Substitutions in a nanobody against the macrophage colony-stimulating factor 1 receptor

The starting design is a 126-residue nanobody that lies across the strands of an Ig-like C2-type domain of the human macrophage colony-stimulating factor 1 receptor. All structures and effects on binding here are computed predictions, not measurements.

Target: PEVSVIWTFINGSGTLLCAASGYPQPNVTWLQCSGHTDRCDEAQVLQVWDDPYPEVLSQEPFHKVTVQSLLTVETLEHNQTYECRAHNSVGSGSWAFIPIS

Starting design: QVQLQESGGGLVQPGSSLRLSCAASGFPFDKYNMHWVRQAPGKGPEWVSIILSSGRLSNYATSVKGRFSISRDNPSKTLYLQMNSLRPEDSAVYYCARADPLKFDRYGGEDEFDYRGQGTQVTVSS

Predicted structure:
């Protein structure tokens, strides 16, 4: 896989961060999904936010680029999952799932 | 070695403004997200704000949103917190904090910070 999510962060004030590495530079999409799920199907998606130009956090020699994306929400919704997807023009992405109790 | 030094606290009246500073050294400041955390007597630490490494994006605790503004100057390795419309409940020791991105994979809390300074006292008179 060309793209991977390498860490995430969330707090009770509605701050969500996702860091991803890949080549070419990945972009990030956030999804808010119903239920506590390890797979957010199309029918579960409640809201989508795109971050096509996430901040570059660091670059690896020649190839790999690490980016971070900040999502702010006013209220974290209980019994839902926020998903961070990272992808690039090569097509493959990876995900991290952040369940909210 | 990582060092963070806060300054700019003081005793002020409600409605006043203060600007806190945090001098950073010993690490590549421009590669780290930075936070402000505060702790009032008899209470646990409270997360206040984050600013991303580039300074372009930030967020705040709901209790301070609209009143506080976080910023950074990466060339001078300095983090700032502009506090406007101060209230007695803002009284606390304020700390700047560095987060290790590899340890920030849990639902939030100040236990996730690998370094913070000694703090600067802000007291808003009642």
């Amino acid at each position: 896989p060309e793209v991977s999510v390498i860490w995430t962060f969330i707090n009770g004030s509605g701050t969500l961060l996702c860091a991803a590495s890949g080549y070419p530079q990945p972009n990030v999409t956030w999804l808010q999904c119903s239920g506590h799920t390890d797979r957010c199907d199309e029918a579960q998606v409640l809201q989508v936010w795109d971050d096509p130009y996430p901040e570059v956090l660091s670059q690896e020699p020649f190839h790999k680029v690490t980016v971070q994306s900040l999502l702010t929400v006013e209220t974290l919704e209980h019994n839902q999952t926020y998903e961070c997807r990272a992808h690039n023009s090569v097509g493959s992405g990876s995900w991290a799932f952040i369940p909210i109790s | 070695q990582v060092q963070l030094q806060e300054s700019g606290g003081g005793l002020v009246q409600p409605g006043s403004s203060l600007r806190l500073s945090c001098a950073a050294s010993g690490f590549p400041f421009d590669k780290y997200n930075m936070h402000w955390v505060r702790q009032a007597p008899g209470k646990g630490p409270e997360w206040v704000s984050i600013i991303l490494s580039s300074g372009r994006l930030s967020n705040y605790a709901t209790s301070v949103k609209g009143r506080f503004s976080i910023s950074r100057d990466n060339p001078s390795k300095t983090l700032y917190l502009q506090m406007n419309s101060l209230r007695p409940e803002d009284s606390a020791v304020y700390y700047c904090a560095r987060a290790d991105p590899l340890k920030f994979d849990r639902y939030g809390g100040e236990d996730e910070f690998d370094y913070r300074g000694q703090g600067t006292q802000v007291t808003v008179s009642s």

Numbering is sequential along each chain. In CDR2, Ile50, Leu52 and Leu57 cover target Leu17 and Leu70, while Ser54 and Asn59 hydrogen bond to target Glu55 and Thr15. CDR1 Asn33 bonds to target Gln68, and framework Trp47 rests on target Asn11 and Ser13. In CDR3, Pro101 meets target Trp7, Phe104 meets target Phe9, and Gly108 pairs backbones with target Ile10. Each mutant is compared with the parent sequence, meaning the best design so far.

Mutant Pro101Phe has its predicted binding preserved. The ring keeps target Trp7 and reaches target Leu57, but the added hydrophobic contact brings no clear benefit.

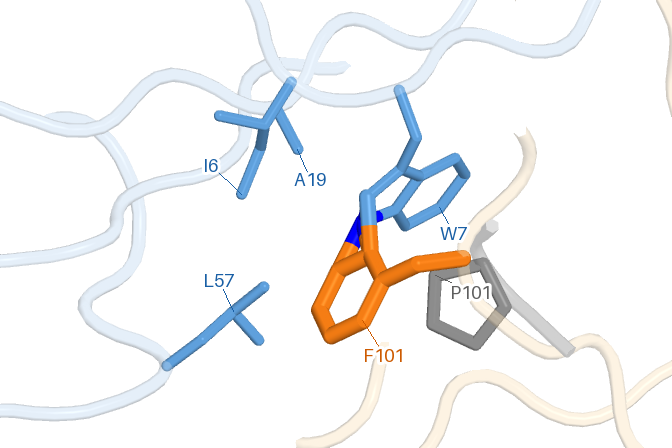
Pro101Phe, with the old side chain gray, the new one orange, and target Ile6, Trp7, Ala19 and Leu57 blue. In every panel, a dashed line is a polar contact in that particular model; the text counts only contacts that most of the models share.

The predicted outcome of Ser58Thr is no real change in binding. Either side chain at this CDR2 position only grazes target Leu70 and Thr72, so the extra methyl probably has little to do.

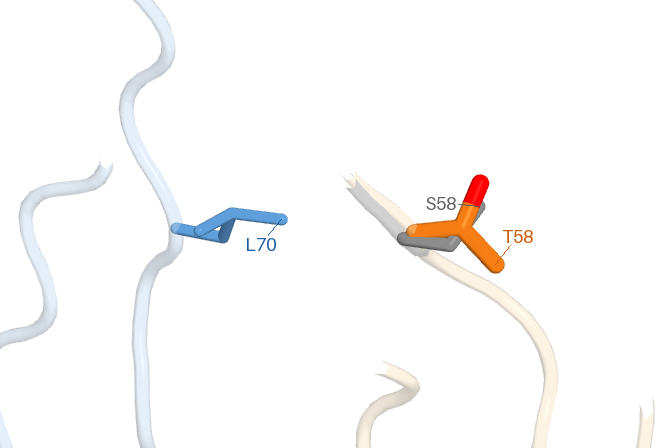
Ser58Thr beside target Leu70.

Against the parent sequence, Ser58Ala is predicted to leave binding unchanged. Alanine still brushes target Leu70, which suggests the serine hydroxyl is dispensable.

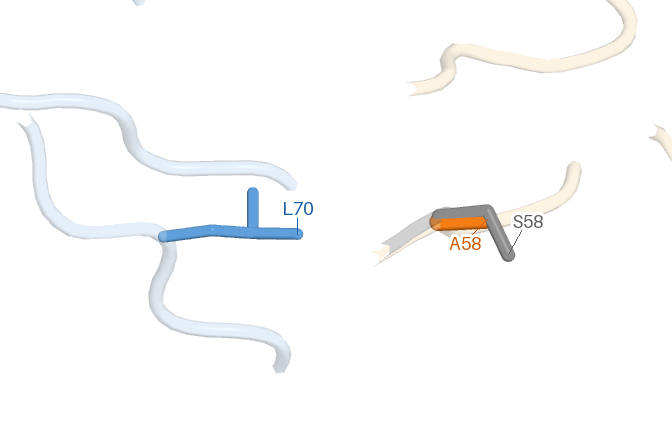
Ser58Ala beside target Leu70.

Relative to the parent sequence, Pro101Ile makes an equivalent binder in the prediction. Isoleucine covers target Trp7 and Leu57, and its backbone bonds to that tryptophan, yet the wider reach again makes little difference.

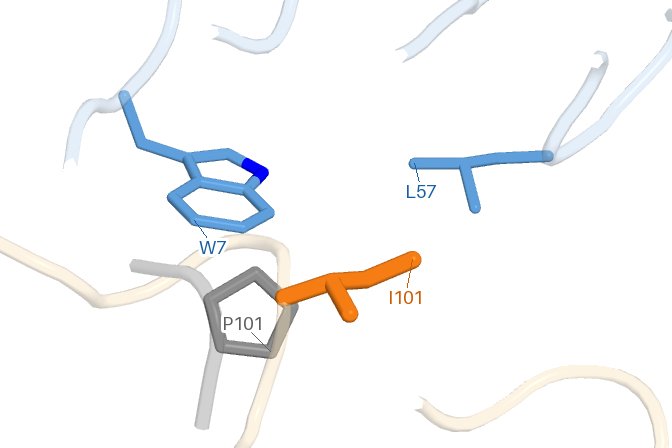
Pro101Ile with target Trp7 and Leu57.

With Ser53Gly + Ser54Lys + Phe104Met in place, the target is expected to be engaged about as well as before. Both new CDR2 residues bond to target Glu55 through their backbones. Residue 104 moves from target Phe9 to Trp7, which binder Pro101 lets go, so gains and losses may cancel.

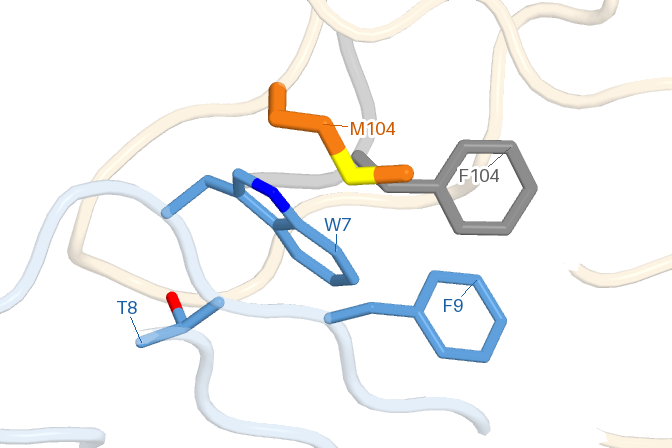
Phe104Met with target Trp7, Thr8 and Phe9.

Mutant Arg56Val has its predicted binding greatly diminished, and the complex can no longer be placed reliably. This CDR2 arginine only skims target Glu55, so contacts do not explain the size of the drop. Lost charge attraction or a poor fit of branched valine in the loop are possibilities.

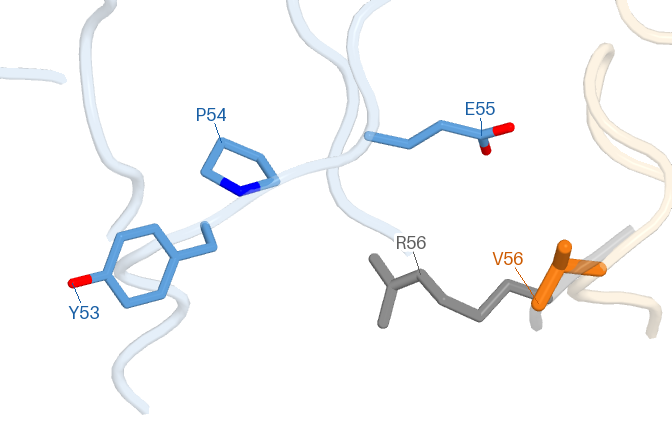
Arg56Val near target Tyr53, Pro54 and Glu55.

The computed outcome of Leu102Met is essentially unchanged binding. Both hydrophobic side chains at this CDR3 position make only glancing contact with target Trp7.

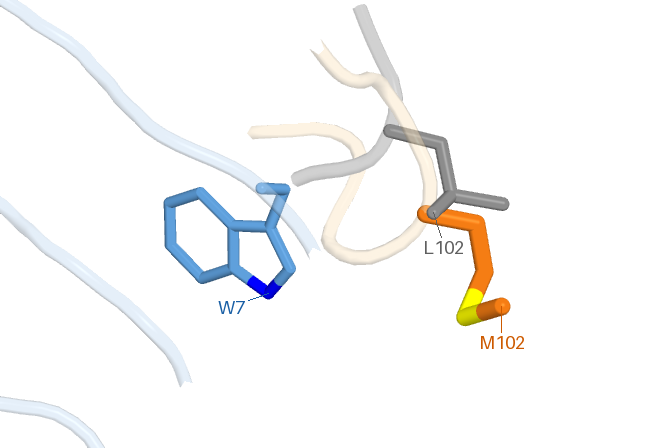
Leu102Met beside target Trp7.

Against the parent sequence, Ser54Lys + Pro101Ile + Phe104Met is predicted to give a slightly better binder. The pose shifts, putting Ile101 on target Leu17 and Ala19, a suitably nonpolar patch, in place of Trp7. Lys54 lies against the oppositely charged target Glu55 and bonds to it through the backbone, while Met104 gives up target Phe9 and merely brushes Val5 and Thr8. No single substitution can take the credit, and all three carry forward.

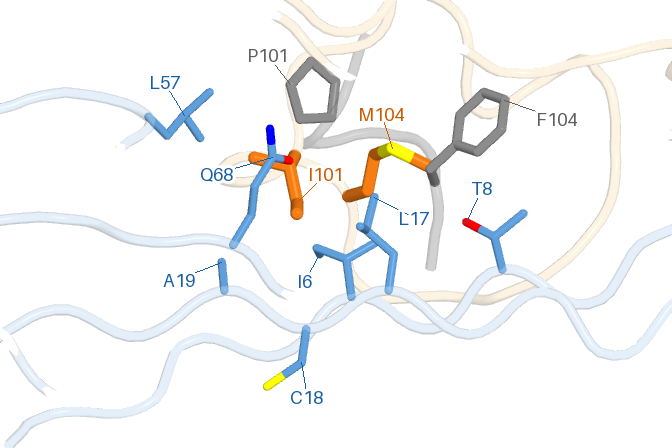
Pro101Ile + Phe104Met among target Ile6, Thr8, Leu17 and Ala19.

Relative to this new parent sequence, Tyr107Thr makes a slightly better predicted binder and is kept. The CDR3 tyrosine only grazes target Trp7 and Phe97, and threonine has no consistent partner, so the contacts leave the gain unexplained.

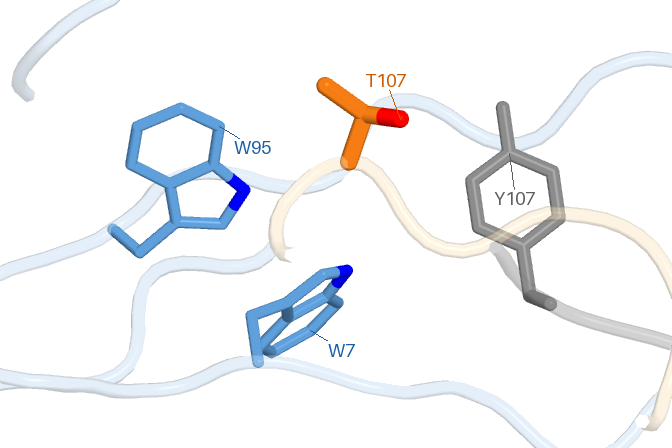
Tyr107Thr near target Trp7 and Trp95, with the old binder laid onto the new pose.

With Lys54Ser + Ser58Ala + Gly109Asp in place, modelled binding is worse. Ser54 hydrogen bonds to target Glu55 without lysine's packing, Ala58 stays peripheral, and CDR3 Asp109 loses glycine's light touch on target Phe9. The pose shifts and binder Ile101 leaves target Leu17 and Ala19, which may account for the loss, though the three changes cannot be separated.

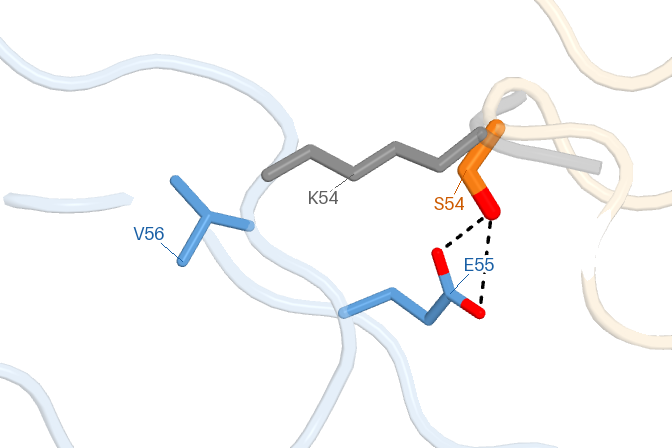
Lys54Ser with target Glu55 and Val56.

Mutant Arg106Val has its computed binding preserved. This CDR3 residue trades packing against target Trp95 for a faint contact with Ile10. As the pose shifts, binder Trp47 picks up target Asn11 and binder Ile50 picks up target Leu17, perhaps compensating.

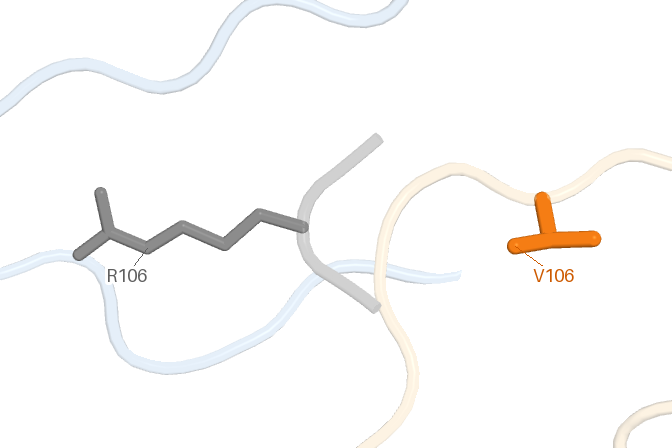
Arg106Val, with the old binder laid onto the new pose and no target residue close enough to draw.

The predicted outcome of Lys54Ser + Ile101Pro + Thr107Tyr is a loss of binding. Residue 54 stops packing against target Glu55, residue 101 returns from target Leu17, Cys18 and Ala19 to Trp7, and Tyr107 touches the target only lightly. This is the starting design with just Phe104Met, so methionine alone seems insufficient for the gains so far.

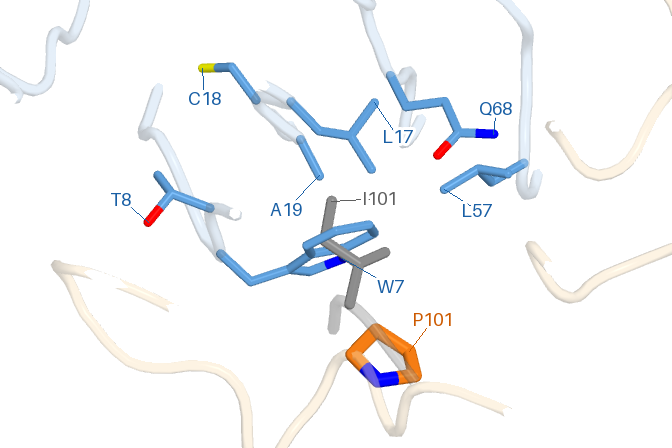
Ile101Pro among target Trp7, Leu17, Cys18 and Ala19.

Against the parent sequence, Leu52Arg + Ser53Glu + Gly55Lys is predicted to give a far poorer binder, with no dependable docking. In the parent, Leu52 sits against target Glu55 and Gln68, Ser53 bonds to that glutamate, and binder Gly55 has no regular partner. Three new charges plausibly disrupt this snug CDR2 patch, for instance by setting one acid against another.

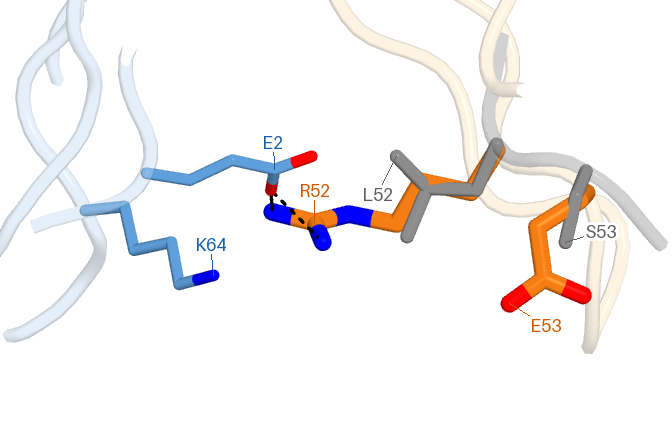
Leu52Arg + Ser53Glu near target Glu2 and Lys64, with the old binder laid onto the new pose.

Relative to the parent sequence, Ile101Asn makes a better predicted binder and carries forward. Residue 101 leaves target Leu17, Cys18 and Ala19 for Trp7, and the pose shifts. Binder Lys103 now pairs backbones with target Thr8, and Met104 settles on target Val5 and Ile6. The likely benefit is that giving up a hydrophobic anchor lets CDR3 lie along this target strand.

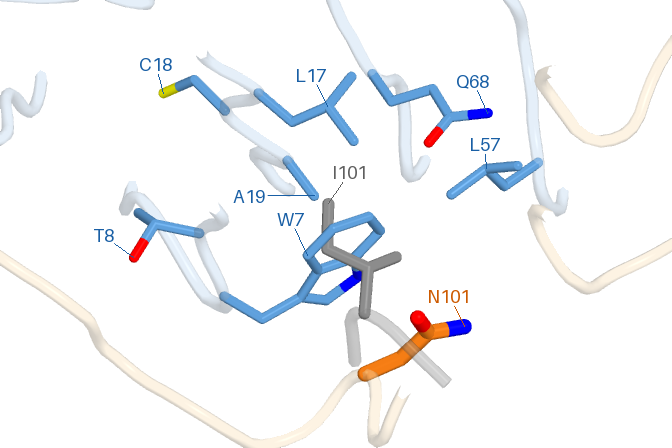
Ile101Asn among target Trp7, Thr8, Leu17 and Ala19.

With Asn101Val in place, the target is predicted to be engaged far worse. Valine hardly reaches target Trp7, binder Lys103 loses its pairing with target Thr8, and Met104 slips off target Val5. Like isoleucine, valine is nonpolar and branches next to the backbone, which may disfavor the loop shape that asparagine allows.

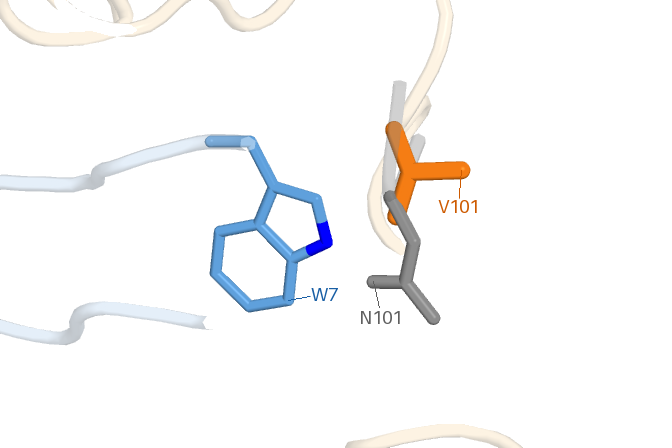
Asn101Val beside target Trp7.

Mutant Met104Phe has its predicted binding sharply diminished. The ring retains methionine's contacts with target Val5, Ile6, Trp7 and Trp95 but not Thr8. Backbone bonds from binder Lys103 to target Thr8 and from binder Asp105 to target Trp95 also disappear. In this pose, flexible methionine seems to fit where a rigid ring disturbs its neighbors.

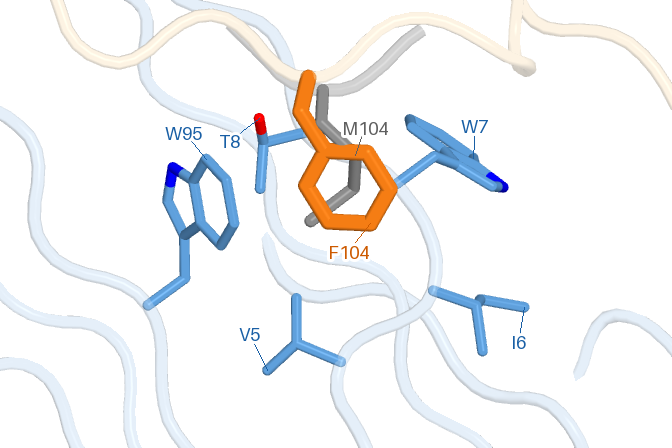
Met104Phe with target Val5, Ile6, Trp7, Thr8 and Trp95.

The computed outcome of Arg106Leu is a large loss of binding. In the current parent sequence, arginine forms a salt bridge with target Asp38, lies on target Trp95 and pairs backbones with target Ile98. Leucine touches target Thr8 and Trp95 but keeps neither polar interaction. Arginine lacks those interactions in the earlier pose, which may be why valine is tolerated there.

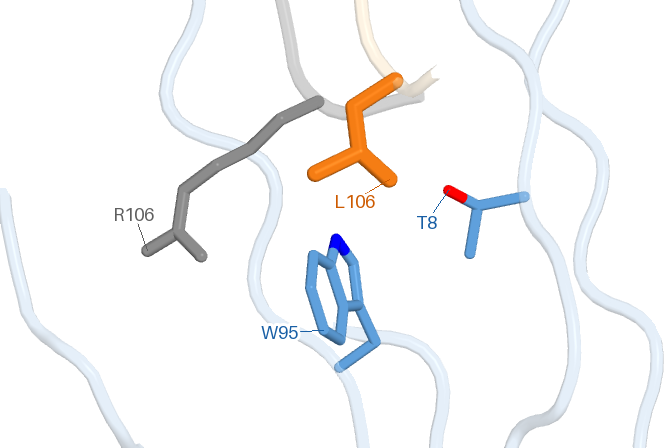
Arg106Leu near target Thr8 and Trp95, with the old binder laid onto the new pose.

Against the parent sequence, Ser58Tyr + Arg106Val + Asp111Ala is predicted to give a much poorer binder. Tyr58 remains marginal, and CDR3 residue 111 still rests on target Phe9. Val106 lies against target Ile98, Pro99 and Ile100 without the salt bridge or backbone pairing, while binder Asn101 releases target Trp7 and Met104 releases target Val5 and Ile6. Losing arginine is a plausible cause, though the other substitutions may contribute.

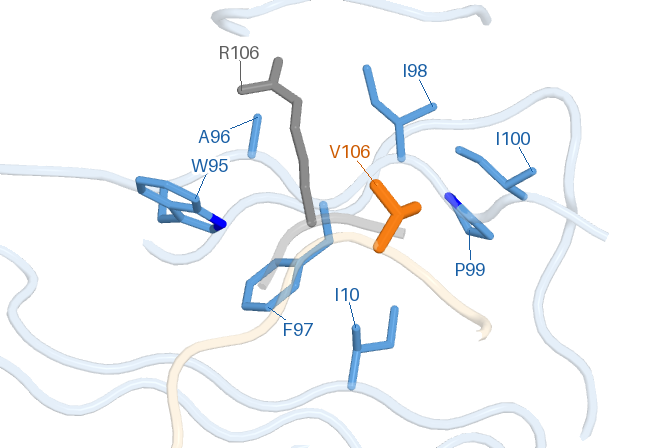
Arg106Val with target Trp95, Ile98, Pro99 and Ile100.

The best design overall is the starting sequence with Ser54Lys + Pro101Asn + Phe104Met + Tyr107Thr. It is predicted to bind far better than the start, with a confidently modelled interface.

Final design: QVQLQESGGGLVQPGSSLRLSCAASGFPFDKYNMHWVRQAPGKGPEWVSIILSKGRLSNYATSVKGRFSISRDNPSKTLYLQMNSLRPEDSAVYYCARADNLKMDRTGGEDEFDYRGQGTQVTVSS

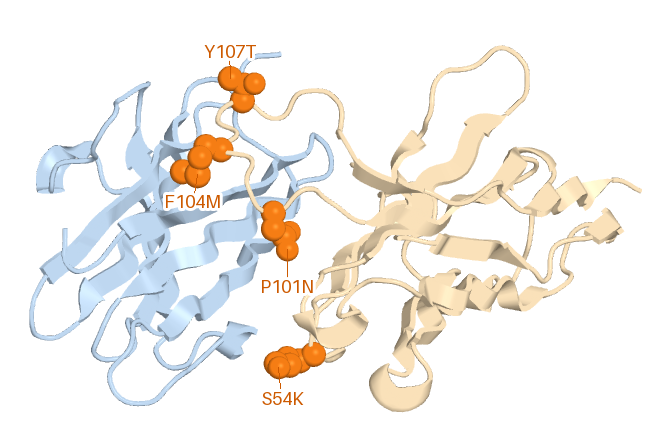
The final complex, with the target pale blue, the binder pale orange and the side chains that differ from the start as orange spheres.

For this target, the predictions favor a CDR3 that hydrogen bonds through its backbone to target Thr8, Trp95 and Ile98. Three binder side chains appear to support that arrangement: small, polar asparagine at 101 against target Trp7, flexible methionine at 104 between target Val5 to Thr8 and Trp95, and long, positive arginine at 106 reaching target Asp38. Around them, the favored design keeps binder Leu52 and Leu57 over target Leu17 and Leu70, Lys54 beside target Glu55, Asn33 and Ser53 bonding to target Gln68, and Asn59 bonding to target Thr15.

Binder positions 58 and 102 tolerate conservative changes in the starting pose, and threonine is slightly preferred to tyrosine at 107. The predictions argue against valine in place of Arg56, crowding CDR2 with new charges, and, in the final pose, valine at 101, phenylalanine at 104 or an aliphatic residue at 106. Extra hydrophobic bulk appears to count for less here than side chains that let the CDR3 backbone pair with the target.